# Side-chain substitutions in a minibinder against ribosome-binding factor A

The target was ribosome-binding factor A from Planctomycetota.

Target sequence: MTRRLEKVKGLIEQEISKVILYKLQDPRINLAATLTRVEPSPDLRMAKVFVSIKGDESTQKDILYALRHAKGYIQSEIASHLQLKNTPSLTFYLDEGKRKVGMSWN

Starting minibinder sequence: SILELMPEIANLRWDIVMGAKGDKEILAQVKKVRNAIKEQVDKNLTEDFLEEKIEELKKILAKVQ

Here is the predicted structure of the unmutated complex.
């Protein structure tokens, strides 16, 4: 990862974390959802956003759906705070936060 | 760092809200802490400020455990 890409990744992670926890109107998101990591594409046109969500599977699906509906607002907040020429298009994924028992990566 | 402290705050809030079981006084206390952080996120948000709020949340959590 280039020096510029690493710097932009860190700035995006900080801004997304602030938005998720404090700037969205859905109280379920700000209570239960936490940013775990962002994976930007090398050209910064896209970024995968991984979130950890508290609650059962049904609650996680509802909150992830709400996050995806907030995509435009989240992208607008990134653009305004980071003054990027082109704001990456975000795609949200649930991060389970642990490996399954019996699976390992070589 | 600020990125490491934010998940800790979120986890404390979750535990308080679940433990409060609808207690309006406890929920109001947590909301007051959240609003204090919210006012600072676009200003001079510091690790010292977040650590202070973590300690406030721990005191609230003790009331519901």
């Amino acid at each position: 990862m280039t020096r510029r890409l690493e710097k932009v990744k860190g700035l995006i992670e900080q801004e997304i974390s602030k938005v998720i926890l404090y700037k969205l109107q859905d109280p379920r998101i700000n209570l239960a959802a936490t940013l775990t990591r962002v994976e930007p594409s090398p050209d910064l046109r896209m970024a995968k956003v991984f979130v950890s969500i508290k609650g059962d599977e049904s609650t996680q699906k509802d909150i992830l759906y709400a996050l995806r509906h907030a995509k435009g607002y989240i992208q607008s907040e990134i653009a305004s705070h980071l003054q990027l020429k082109n704001t990456p298009s975000l795609t949200f994924y649930l991060d389970e936060g642990k490996r399954k028992v019996g699976m390992s990566w070589n | 760092s600020i990125l490491e402290l934010m998940p800790e705050i979120a986890n404390l809030r979750w535990d308080i809200v679940m433990g409060a079981k609808g207690d309006k006084e406890i929920l109001a206390q947590v909301k007051k802490v959240r609003n204090a952080i919210k006012e600072q996120v676009d200003k001079n948000l510091t690790e010292d400020f977040l650590e202070e709020k973590i300690e406030e949340l721990k005191k609230i959590l003790a009331k519901v455990q």

All structures and binding changes described here were predicted by computer, and none was measured in the laboratory.

## The surface around target Leu21, Tyr22 and Leu31

The first trial made the substitution W14Y in helix 1 of the starting design, which served as the initial template. It gave a large predicted loss. Binder Trp14 had rested against target Leu31, Ala32 and Lys54, whereas with tyrosine the binder could not be placed reliably on the target. Both residues are aromatic, so the broader indole ring may have been needed to cover this patch.

R34Y, in helix 2, was strongly disfavored by the calculation. Binder Arg34 had donated a hydrogen bond to the backbone of target Leu21 and lain against target Tyr22 and Asn30. The tyrosine variant yielded no dependable model of the complex. A long, rigid phenol may have fitted poorly where arginine could bend, although there were no new contacts to confirm this.

A10V, in helix 1, was expected to reduce affinity greatly. Binder Ala10 had only grazed target Leu21, Leu31 and Thr34, yet valine left the binding mode uncertain. Valine branches close to the backbone, so it could have crowded these residues, and it also suits a helix less well than alanine does.

Those three trials were each made on the starting design.

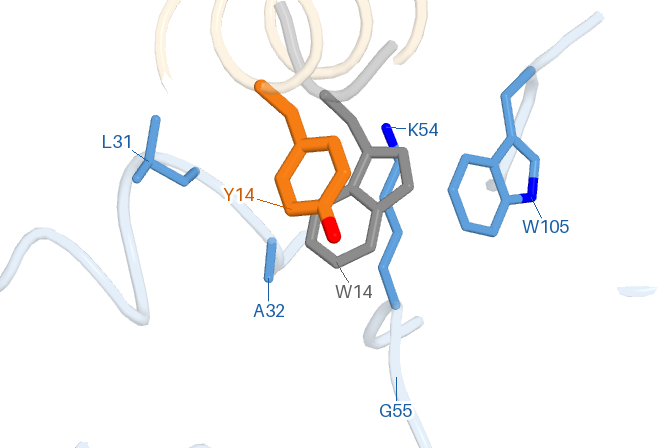
W14Y is shown with target Leu31, Ala32 and Lys54, with the old side chain in gray, the new one in orange and the target's residues in blue. Here and below, any dashes link polar atoms that lie close in one sampled model; some don't hold up in repeat predictions, and the text doesn't count them.



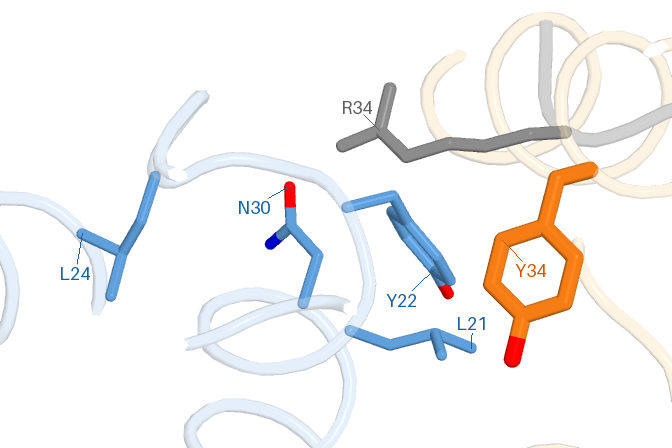
R34Y is shown beside target Leu21, Tyr22 and Asn30.



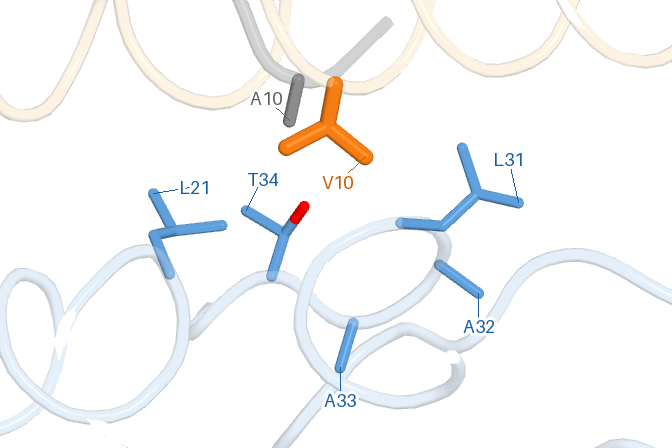
A10V is drawn with target Leu21, Leu31 and Thr34.

The next trial, R13K in helix 1, brought a predicted loss. Binder Arg13 had formed a hydrogen bond with the backbone of target Asn30. Lys13 merely brushed target Leu21, Asn30 and Leu31, and binder Arg34 also lost its contact with Asn30. Since the positive charge was preserved, the reach and hydrogen-bonding geometry of arginine's guanidinium group probably mattered more than charge alone.

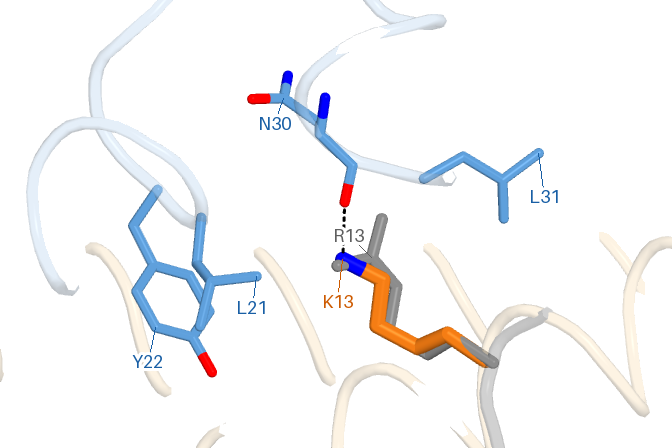
R13K appears alongside target Leu21, Asn30 and Leu31.

R34H gave a large predicted gain and became the new template. Binder His34 stayed against target Tyr22 but gave up arginine's hydrogen bond to the Leu21 backbone and its contact with Asn30. Meanwhile, binder Arg13 gained a contact with target Leu31. The compact imidazole ring may have sat well beside Tyr22 while leaving Arg13 room to settle. Aromatic character alone could not account for the gain, since the larger tyrosine had been strongly disfavored here.

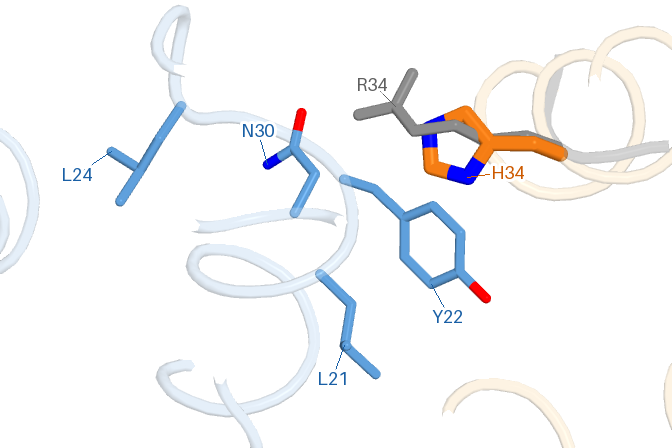
R34H is shown with target Leu21, Tyr22 and Asn30.

## Helix 1, from target Leu31 to Gln14

On the His34 template, V17L was expected to reduce affinity sharply. Binder Val17 had nestled against target Leu31, but Leu17 made only a glancing contact with it. A larger hydrophobic side chain does not necessarily pack better. Leucine branches one carbon farther out than valine, which may have put its methyl groups in the wrong place for this surface.

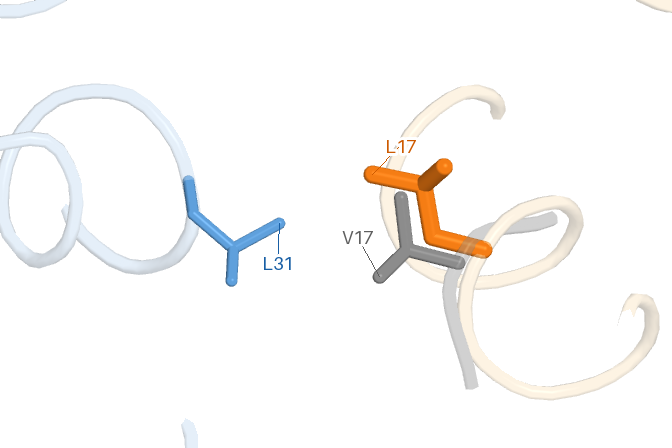
V17L is drawn next to target Leu31.

A10E produced a large predicted loss. In this template, binder Ala10 lay in light contact with target Leu21 and Thr34, and with glutamate no trustworthy arrangement of the two proteins emerged. A carboxylate is costly to remove from water, and this partly nonpolar site probably offered little compensation. As with valine, added bulk may also have interfered.

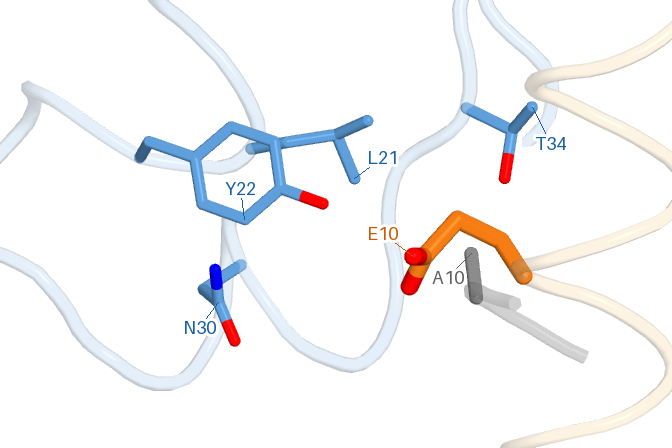
A10E is shown among target Leu21, Tyr22, Asn30 and Thr34.

A10G was strongly disfavored by the calculation. Binder Gly10 remained faintly in touch with target Leu21, and with Leu31 in place of Thr34, a shift too small to explain the result. Glycine's flexibility tends to destabilize helices, and removing the methyl group may have left a gap. Together, the substitutions at position 10 suggested a need for a residue that is both small and helix-forming.

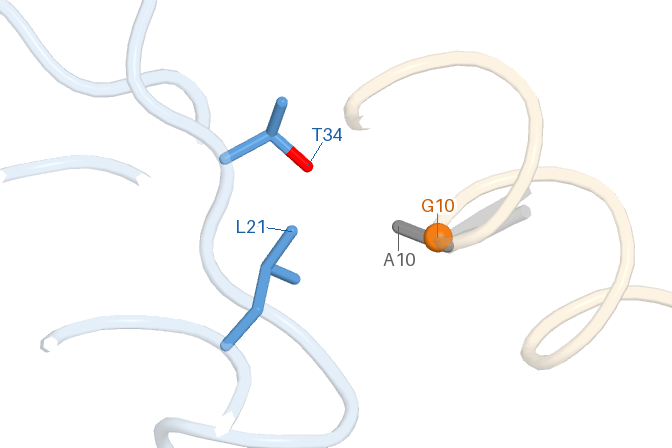
A10G appears with target Leu21 and Thr34.

I2E, near the binder's N terminus, was expected to reduce affinity. Binder Ile2 had skimmed target Gln14, while Glu2 found no lasting partner on the target. Farther away, binder Met6 lost its contact with target Ser17, and the backbone of binder Val41 lost its hydrogen bond to target Lys18. This peripheral substitution may therefore have shifted how both helices sat.

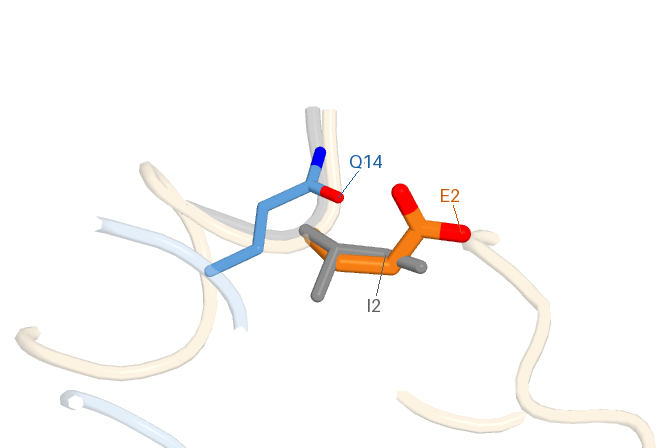
I2E is drawn beside target Gln14.

The trial of M18Y resulted in a predicted loss. Binder Met18 had only just reached target Leu31, and Tyr18 made no consistent contact with the target. The rigid ring apparently added nothing in exchange for the flexible methionine, though so marginal a contact did not fully explain the outcome.

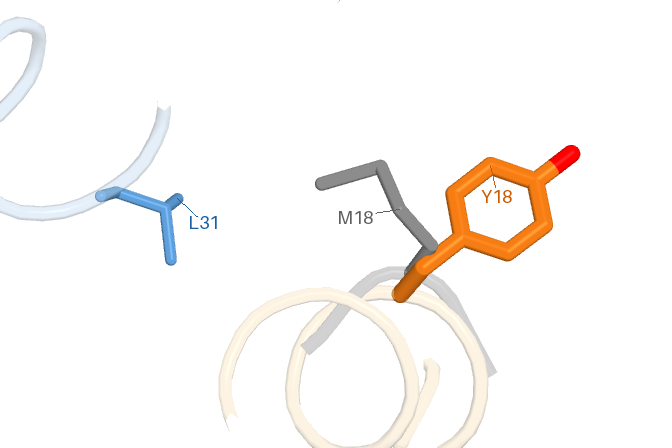
M18Y is shown near target Leu31.

V17A led to a large predicted loss. Binder Ala17 still met target Leu31, as valine had, although binder Met6 lost its contact with target Ser17. Alanine presumably buried less of Leu31 even while touching it. With both a larger and a smaller side chain strongly disfavored, position 17 seemed to depend on valine's particular size and shape.

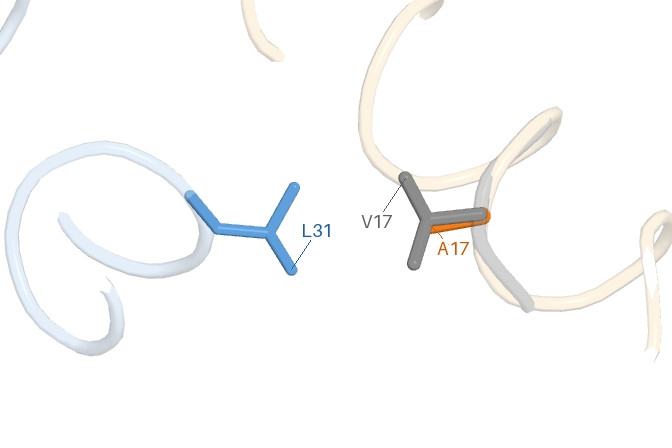
V17A is pictured with target Leu31.

## Along the target helix, from Glu13 to Tyr22

V41I, at the end of helix 2, left predicted affinity about unchanged, and the template kept valine. Like Val41, binder Ile41 leaned on target Lys18 and Tyr22 and formed a hydrogen bond to Lys18 through its own backbone. Such a bond does not require a particular side chain, and isoleucine retains valine's branching, which may explain the tolerance.

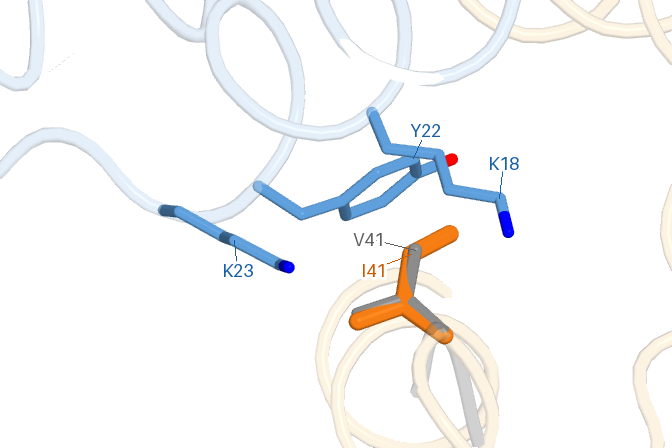
V41I is shown with target Lys18, Tyr22 and Lys23.

L3G, early in helix 1, was disfavored by the calculation. Binder Leu3 had lain across target Glu13 and Gln14, whereas Gly3 kept no regular contact with the target. Even polar residues like these have methylene groups that a leucine can cover. Glycine removed that packing and may also have loosened the first turn of the helix.

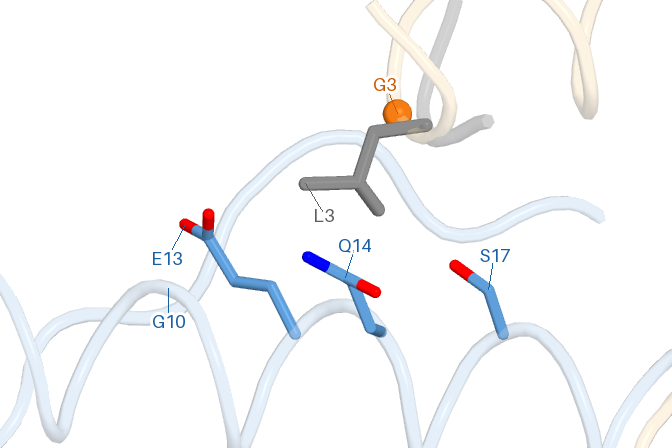
L3G is drawn with target Gly10, Glu13, Gln14 and Ser17.

H34L was expected to reduce affinity substantially. Binder His34 had sat against target Tyr22, but the leucine variant could not be docked with any certainty. Hydrophobic bulk of similar size was evidently not enough. Histidine and arginine, the residues that supported a defined complex here, both carry flat, polar, nitrogen-containing groups, which this site may prefer.

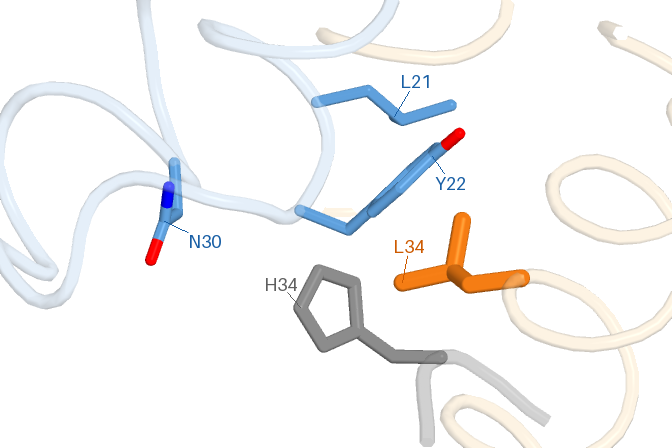
H34L appears beside target Leu21, Tyr22 and Asn30.

## The target strand, from Thr34 to Thr36

P7N, in helix 1, was expected to enhance affinity, and it joined R34H in the template. Binder Pro7 had rested on target Thr34, whereas Asn7 formed a hydrogen bond with the backbone of target Leu35. An amide side chain is a natural partner for the exposed backbone groups of a strand, and proline has no equivalent to offer.

Neighboring contacts changed too. Binder Leu3 traded target Gln14 for Leu35, binder Arg13 gained a hydrogen bond to the side chain of target Asn30, and binder Met6 lost its packing against target Ser17 and Leu21. The predicted gain may thus have reflected a repositioning of helix 1 toward the strand as well as the new bond itself.

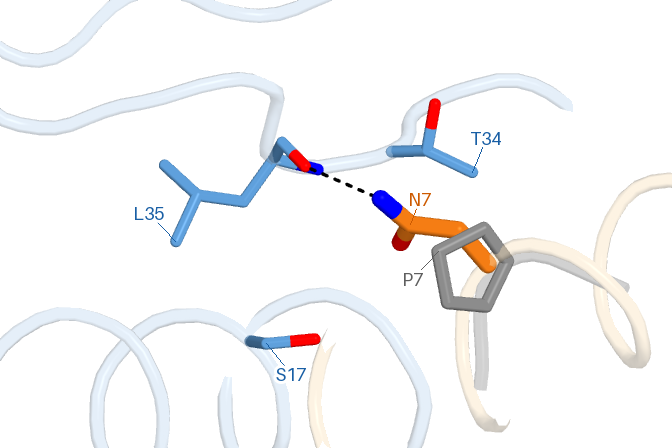
P7N is shown with target Ser17, Thr34 and Leu35.

On the template carrying Asn7 and His34, L3Y gave a predicted loss. Binder Leu3 had contacted target Glu13 and Leu35. Tyr3 kept the Leu35 contact and added hydrogen bonds to the backbone of target Leu35 and Thr36, but no longer lay against Glu13. New hydrogen bonds must repay the cost of displacing water, and these may have been worth less than leucine's fit between helix and strand.

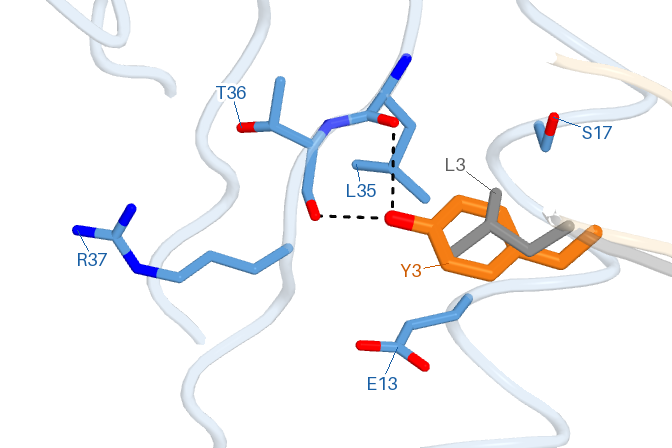
L3Y is drawn with target Glu13, Leu35 and Thr36.

## The interface as a whole

The best design carried P7N and R34H. It was strongly favored by the calculation over the starting design, and its interface was modelled with confidence.

Final minibinder sequence: SILELMNEIANLRWDIVMGAKGDKEILAQVKKVHNAIKEQVDKNLTEDFLEEKIEELKKILAKVQ

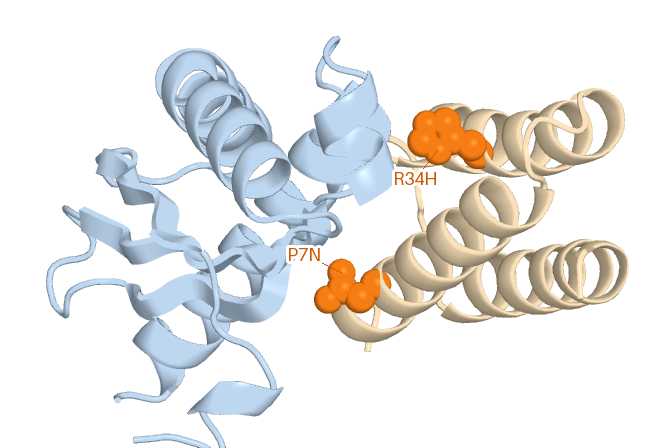
The whole final complex is shown with the target in pale blue, the binder in pale orange and the side chains that differ from the start as orange spheres.

Around target Leu31, the predictions favored a broad aromatic ring at binder Trp14, a compact branched side chain at Val17, and Arg13 for hydrogen bonding to target Asn30. Nearby, binder position 10 did best as alanine. Toward the target strand, they favored the amide of binder Asn7 against the Leu35 backbone and an aliphatic Leu3, while binder Ile2 and Met6 covered target Gln14 and Lys18.

Around target Tyr22, the favored arrangement was the small polar ring of binder His34, accompanied by Ile37, Lys38 and either valine or isoleucine at position 41. Binder Asp42 added a modelled salt bridge to target Lys23 and a hydrogen bond to His81, though it lay near the like charge of target Glu77. Binder positions 6, 37, 38 and 42 were never varied, so their preferences remained unknown.

The predictions argued most strongly against resizing binder positions 10 and 17, placing tyrosine at 14 or 34, or placing leucine at 34. They also disfavored lysine at 13, glutamate at 2, tyrosine at 18, and glycine or tyrosine at 3. Overall, they favored closely fitted nonpolar side chains and well-placed polar groups over added bulk.